# Substitutions in a minibinder for (3R)-hydroxymyristoyl-[ACP] dehydratase

The target is (3R)-hydroxymyristoyl-[ACP] dehydratase from Pseudomonadota.

Target sequence: MNTTHYTIPLDHPTFAGHFPGSPILPGVVLLDLALQSIADANNIVFNQYTLNSVKFIHPARPGDVLTITHKHTDSGAIHFSINTASHQIASGSMTLTP

Starting binder: EVIAEVDLEITRNGDIITIKATARSGITVTMTLDLATNPDKSLSVMVEVFELDGELYFLFFDKKGRPVELYVYDANGELVREEELRQ

In silico complex, binder last:
């Protein structure tokens, strides 16, 4: 299964400091969500990998419903994208090292 | 905010995280983090990397999203500012 969904909690612990008056889910949390989605779909425990071409395109805010998709390419890299219904939030590529 | 895009390559090998940030000028700064010395390995390394006026900023956050540490590298890749921001 190459698609998962995640609804950003209104009270995500990082929102206290990131940022007061304008909560935004940190980019590293978005990356963790993508990695977990890929790991779960492929029954993999990631201990060695590289993320390339990471882009954070639009802020993700409390209550947003994220759709996290990934796709295996011919080169062996795994491309991922994180979207809401209205915006692309982030994208990147992952390479596993044996 | 923000403006200039930074190309990021993030490599993990066990407890070692390497963040390679490339500015628009082509200058590359690499930062290595060792999660083995951090008791909360999965959530204690929150970093945002951005470019402002030709300098690369590495801004670290705690689990509550509060900024705790800042590293700034100039256009030559030299560290020019290191600040503890913990309250």
């Amino acid at each position: 299964m190459n698609t998962t969904h995640y609804t950003i909690p209104l009270d995500h612990p990082t929102f206290a400091g990131h940022f007061p008056g304008s909560p935004i889910l940190p980019g590293v949390v978005l990356l963790d969500l993508a990695l977990q989605s890929i790991a779960d779909a492929n029954n993999i425990v990631f201990n060695q990998y590289t993320l390339n071409s990471v882009k954070f395109i639009h802020p993700a805010r409390p209550g947003d419903v994220l759709t996290i998709t990934h796709k295996h390419t011919d080169s062996g890299a795994i491309h991922f994208s994180i979207n809401t219904a209205s915006h692309q939030i982030a994208s990147g590529s992952m390479t596993l090292t044996p | 905010e923000v403006i200039a895009e930074v190309d990021l390559e993030i490599t993990r090998n066990g407890d070692i995280i390497t963040i390679k940030a490339t500015a628009r000028s082509g200058i590359t700064v690499t930062m290595t983090l060792d999660l083995a010395t951090n008791p909360d390995k999965s959530l204690s390394v929150m970093v945002e990397v951005f470019e402002l006026d030709g300098e690369l900023y590495f801004l670290f956050f705690d689990k509550k999203g509060r900024p705790v540490e800042l590293y700034v590298y100039d256009a030559n890749g030299e560290l020019v500012r290191e600040e503890e921001l913990r309250q």

All structures and effects here come from a model that predicts and scores the interface, not from measurement.

## Round 1: E9G/G65F

What does E9G/G65F do to the starting binder? It scores far below the template, meaning the best design so far, and is dropped. Binder E9 originally rests against target T50, while the backbone of binder G65 hydrogen-bonds to that of target H18. The model cannot place the variant reliably, so neither substitution can be singled out.

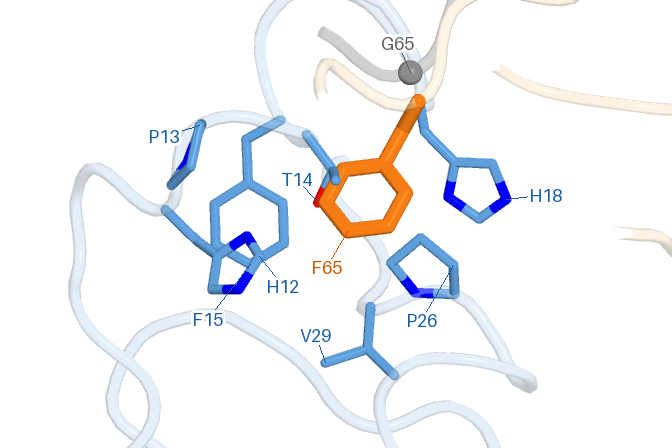
G65F overlaid on the earlier pose near target T14, H18 and P26, with the old residue gray, the new one orange and the target blue. These views use one predicted model apiece and draw its polar contacts as dashes; the description keeps to bonds found in a majority of the models.

## Round 2: I3Y/E5D/K64N

How does I3Y/E5D/K64N fare? Predicted binding is reduced. In the template's first strand, I3 has no consistent partner and E5 only grazes target K55. Binder K64 bonds to target G17 through the backbone, which asparagine could also do, so these contacts leave the loss unexplained.

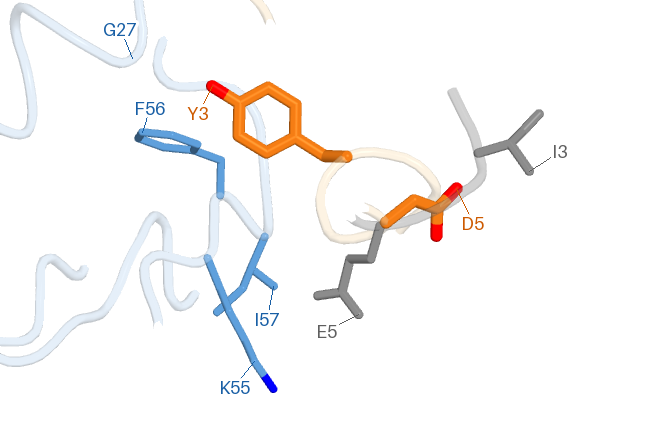
I3Y/E5D overlaid on the earlier pose near target G27, K55 and F56.

## Round 3: E5Y/F61S

What follows from E5Y/F61S? The variant is much less likely to bind, by the model, and has no dependable pose. Binder F61 lies against target H18 and F19 in the template. Serine cannot replace that aromatic surface, a plausible cause, though E5Y may contribute.

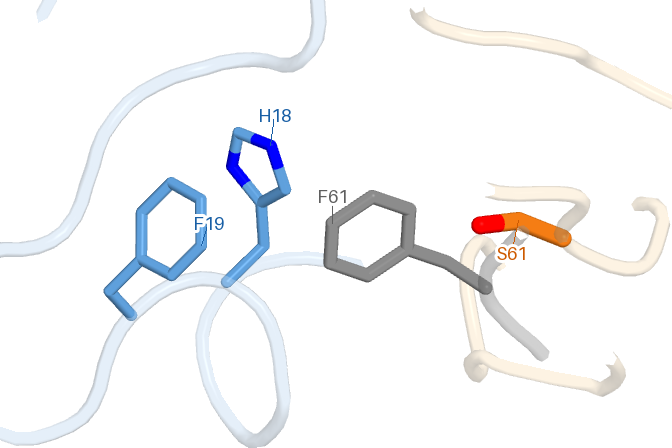
F61S with target H18 and F19.

## Round 4: S42H/K63V

Do the loop substitutions S42H/K63V matter? They are expected to reduce affinity. Binder S42 only brushes target D32, and binder K63 brushes target P13 and T14. With the new pose uncertain, such light contacts offer no clear reason.

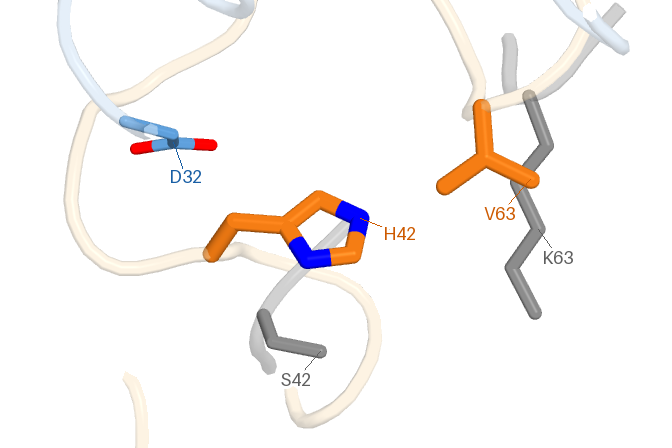
S42H/K63V with target D32.

## Round 5: I10F/F61N

Where does I10F/F61N land? It scores far below the template, without a trustworthy pose. Binder I10 pairs its backbone with target L51, and a bulkier side chain might disturb that pairing. The binder also loses its F61 ring again.

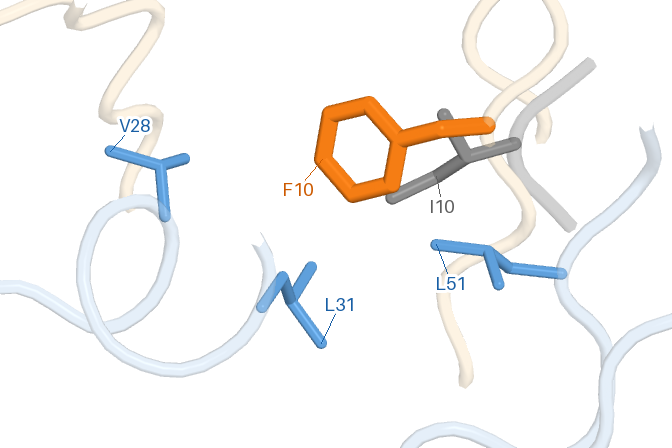
I10F overlaid on the earlier pose near target V28, L31 and L51.

## Round 6: I10F/R12L

What about I10F/R12L, both in strand 2? Predicted binding is greatly reduced. Binder R12 pairs its backbone with target Y49 and leans on that residue. Both substitutions may upset the strand pairing, although no reliable pose confirms it.

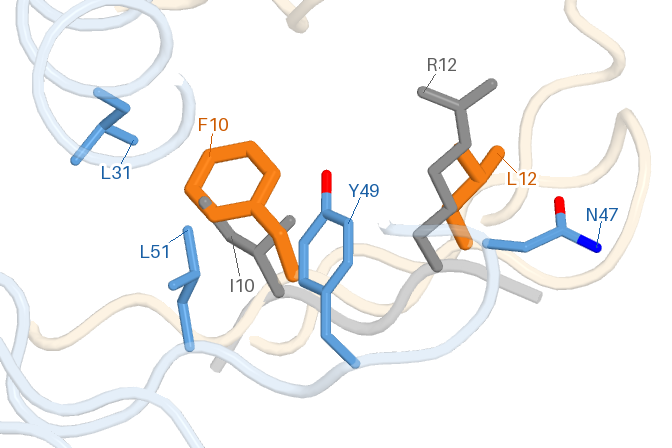
I10F/R12L overlaid on the earlier pose near target Y49 and L51.

## Round 7: E5D/E9D/S44R

How does E5D/E9D/S44R compare? It scores far below the template. Two binder acids shorten, including E9 beside target T50, and a long cation replaces binder S44, which has no consistent partner. The variant's placement is uncertain, and so is the cause.

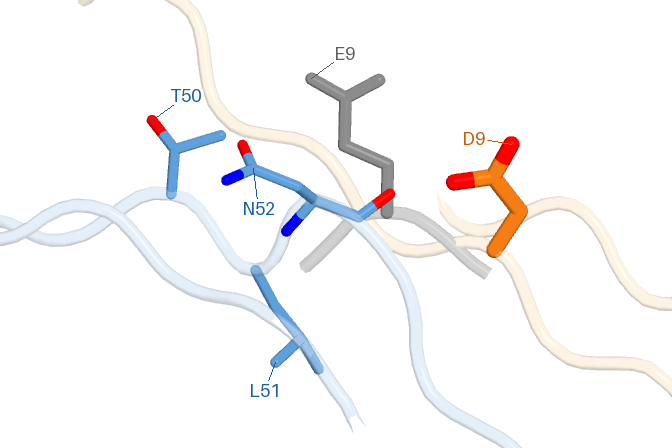
E9D with target T50, L51 and N52.

## Round 8: T11W/E48S/G65L

What is the effect of T11W/E48S/G65L? Binding becomes much less likely, by the model. In the template, T11 hydrogen-bonds to target T50, while binder E48 and G65 both bond to target H18. Disrupting these polar links could explain why no convincing pose emerges.

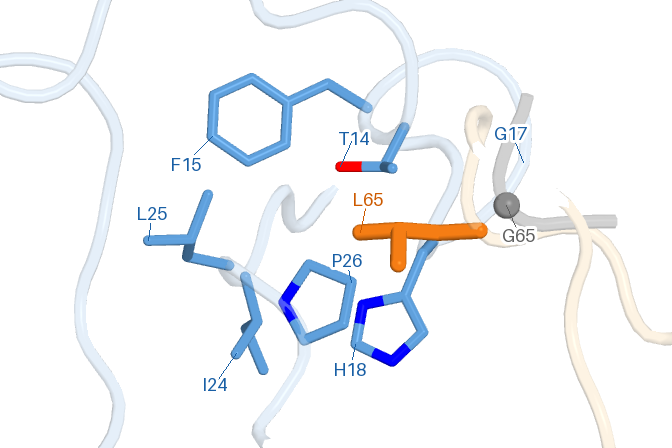
G65L overlaid on the earlier pose near target T14, H18 and P26.

## Round 9: E9D/M46P/G65F

What happens with E9D/M46P/G65F? Predicted binding is improved, and this becomes the template. The pose shifts. Binder D9 trades packing on target T50 for a hydrogen bond to the target's S53 backbone. Binder P46 only grazes target V28, where methionine covered T14, P26 and V28. Binder F65 gives up the backbone bond to target H18 and settles on V28, V29 and D32.

Binder L8 also gains a backbone bond to target V54, while binder T11 loses its bond to target T50. E9D and G65F each appeared in a lower-scoring variant earlier, so their value seems to depend on the accompanying substitutions.

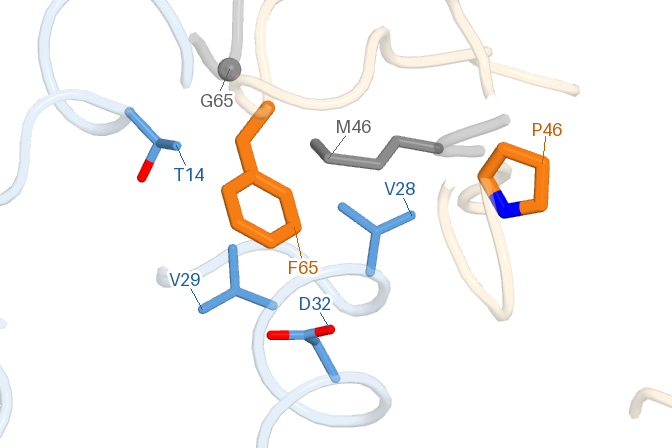
G65F and M46P near target T14, V28, V29 and D32, with the old binder overlaid on the new pose.

## Round 10: E1Q/R12K/S44G

How does the new template respond to E1Q/R12K/S44G? Predicted binding is reduced. Binder K12 keeps the charge and the contacts with target Y49, but loses arginine's packing against target N47. Binder G44 retains a backbone bond to target Y49, though glycine may loosen the loop. Binder position 1 still has no steady partner.

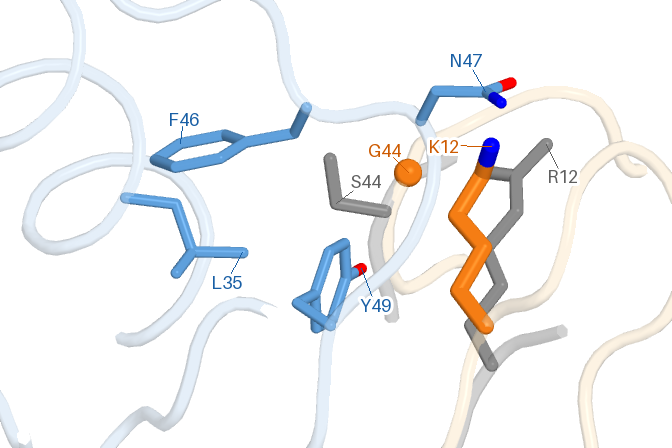
R12K/S44G with target L35, N47 and Y49.

## Round 11: S44R/E48D

What does S44R/E48D bring? It scores below the template. Binder R44 adds a salt bridge to target D32 and contacts with L35 and Q36, and binder D48 still bonds to target H18. Binder F65 leaves target V28, but the contacts otherwise explain little: adding them need not raise the score.

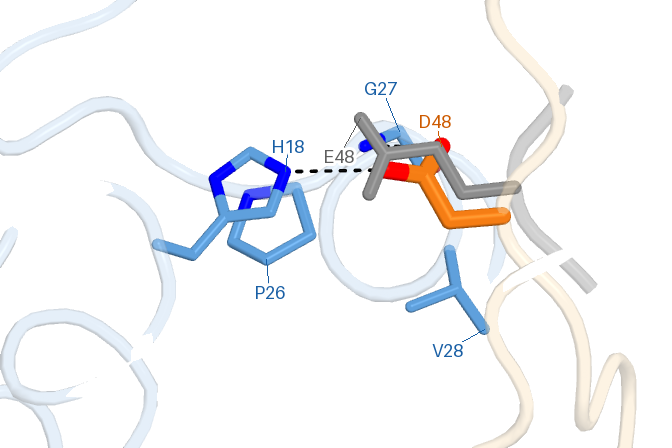
E48D with target H18, P26, G27 and V28.

## Round 12: E5V/V45F

Does E5V/V45F change the prediction? It is expected to reduce affinity. Binder V5 still meets target F56, and binder F45 reaches target V28 as well as L31. Binder R12 loses target N47, perhaps because the larger ring nudges the fit.

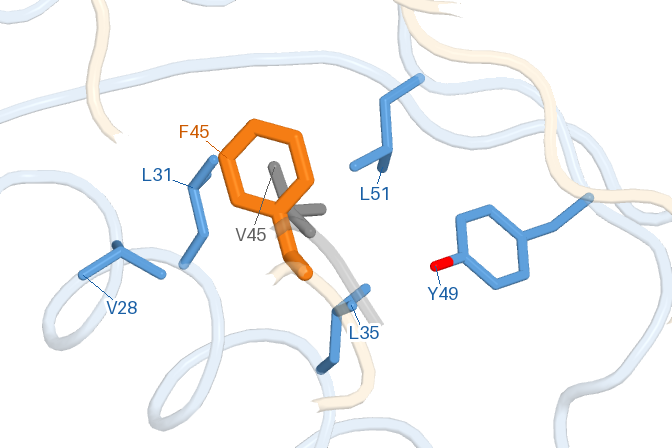
V45F with target V28, L31 and L35.

## Round 13: E1I/D7Y/V45L

How does E1I/D7Y/V45L perform? It is less likely to bind, by the model. Binder I1 gains target F19, and binder L45 stays on target L31. Binder Y7 meets target S53 instead of K55, and removing an acid beside that lysine may be costly.

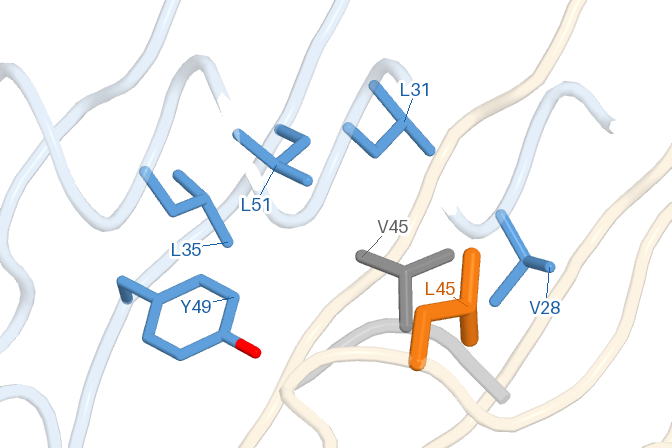
V45L with target V28, L31 and L35.

## Round 14: I3Y/V6A

What comes of I3Y/V6A? It scores far above the template and replaces it. Where binder I3 met only target F19, Y3 spreads across target H18, F19 and I24, a patch that plausibly suits an aromatic ring. Binder A6, like valine, only skims target V54 and F56.

Binder L8 and R24 gain contacts with target F56, and binder E48 with target V28. Neither substitution is tested alone, and I3Y was part of a lower-scoring variant in round 2.

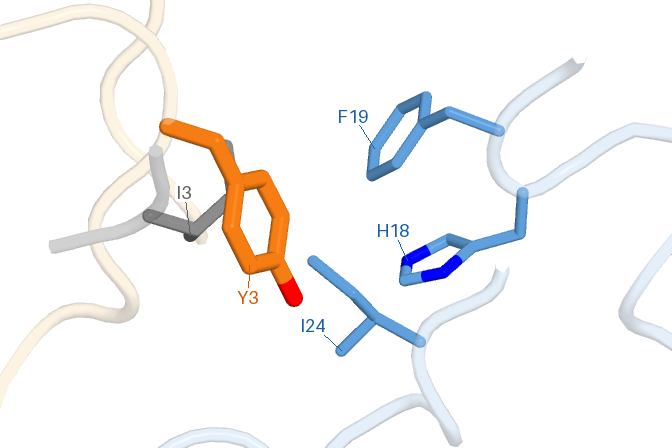
I3Y with target H18, F19 and I24.

## Round 15: N13M/L43V/F50M

Where does N13M/L43V/F50M stand? Predicted binding is sharply reduced. Binder M13 loses asparagine's hydrogen bond to target Q48, and binder M50 meets target F19 without an aromatic ring. Either could matter, while binder V43 remains peripheral. Binder R24 also loses its bond to target F56.

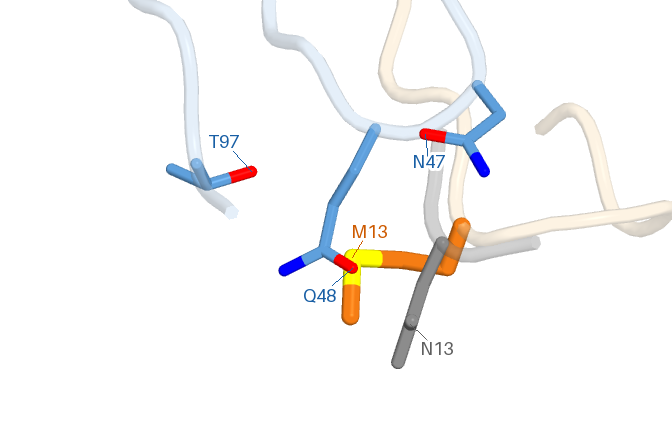
N13M with target N47, Q48 and T97.

## Round 16: D7L/F65I

What does the model make of D7L/F65I? The pair scores below the template. Binder L7 touches target S53 and K55 but cannot keep aspartate's salt bridge to the lysine. Binder I65 meets target T14 and V29, leaving V28 and D32. Lost charge pairing and lost ring coverage are both plausible costs.

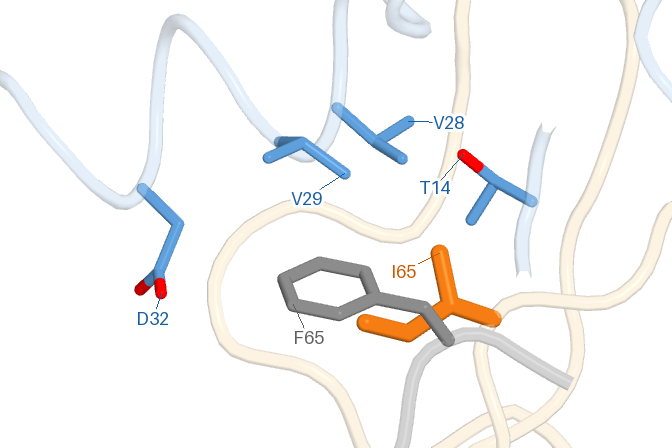
F65I with target T14, V28, V29 and D32.

## Round 17: V45T/E48D

How does V45T/E48D turn out? It is expected to reduce affinity greatly. Both binder positions keep their partners, so the contacts hardly explain the size of the drop. Binder T45 may place a hydroxyl unfavorably beside hydrophobic target L31, and binder F65 again leaves target V28.

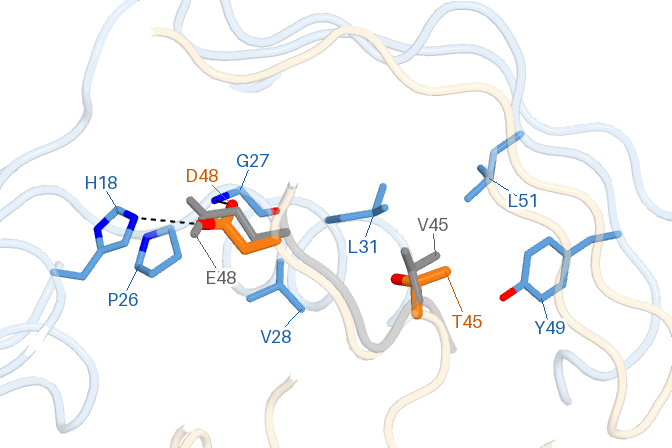
V45T/E48D with target H18, P26, V28 and L31.

## Round 18: D7E/N13D

What results from D7E/N13D? The variant is far less likely to bind, by the model, which cannot place it securely. Lengthening binder D7 may strain its salt bridge to target K55, while charging binder N13 may spoil its hydrogen bond to target Q48.

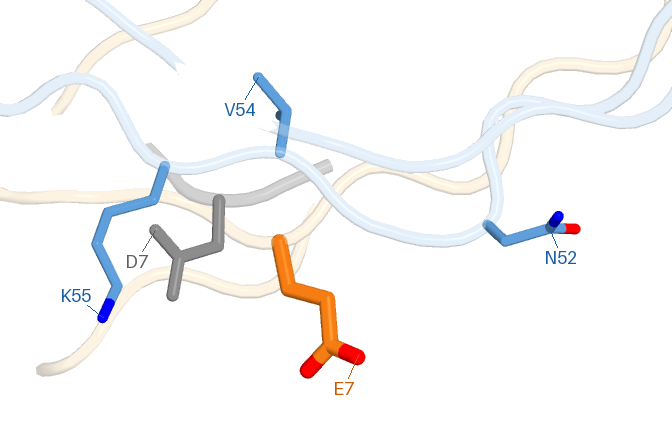
D7E with target N52, V54 and K55.

## Round 19: D7E/E48D

What if two acids trade lengths, in D7E/E48D? Predicted binding is reduced. Binder E7 touches target K55 without the salt bridge, and binder D48 loses target H18 while bonding to the backbone of target G27 and V28. Reach appears to matter as well as charge.

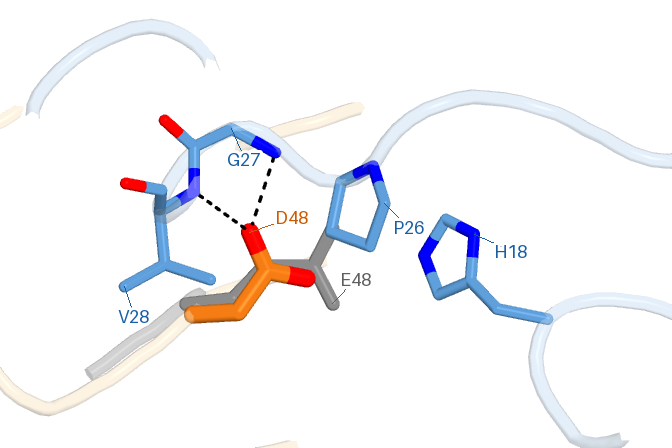
E48D with target H18, P26, G27 and V28.

## The design with I3Y/V6A/E9D/M46P/G65F

The best design comes from round 14, retains the round 9 substitutions and scores far above the start.

Final binder: EVYAEADLDITRNGDIITIKATARSGITVTMTLDLATNPDKSLSVPVEVFELDGELYFLFFDKKFRPVELYVYDANGELVREEELRQ

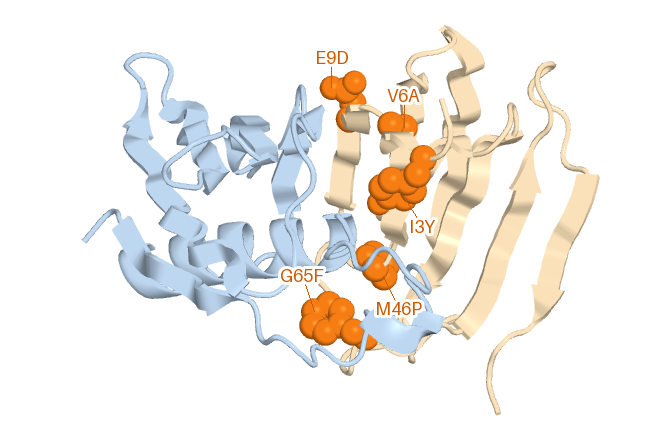
The final complex, with the target pale blue, the binder pale orange and the substituted side chains as orange spheres.

## What this target wants from a binder

The predictions favor a binder strand whose backbone pairs with the target's: binder L8, I10, R12 and the adjoining G14 meet target V54, L51, Y49 and N47. Along it, they favor a short acid at binder position 7 for target K55, arginine at 12 for target N47 and Y49, and an amide at 13 for target Q48. At binder position 48, facing target H18 and G27, glutamate is preferred, as every variant with aspartate scores lower.

Aromatic side chains appear to suit two patches: binder Y3 and F50 around target F19, and binder F61 and F65 around target V28. A compact hydrophobic valine is favored at binder position 45, against target L31.

The predictions argue against stripping those rings, enlarging binder I10, making binder V45 bulky or polar, or changing the lengths of binder D7 and E48. Because every round combines substitutions, each of these preferences remains an inference.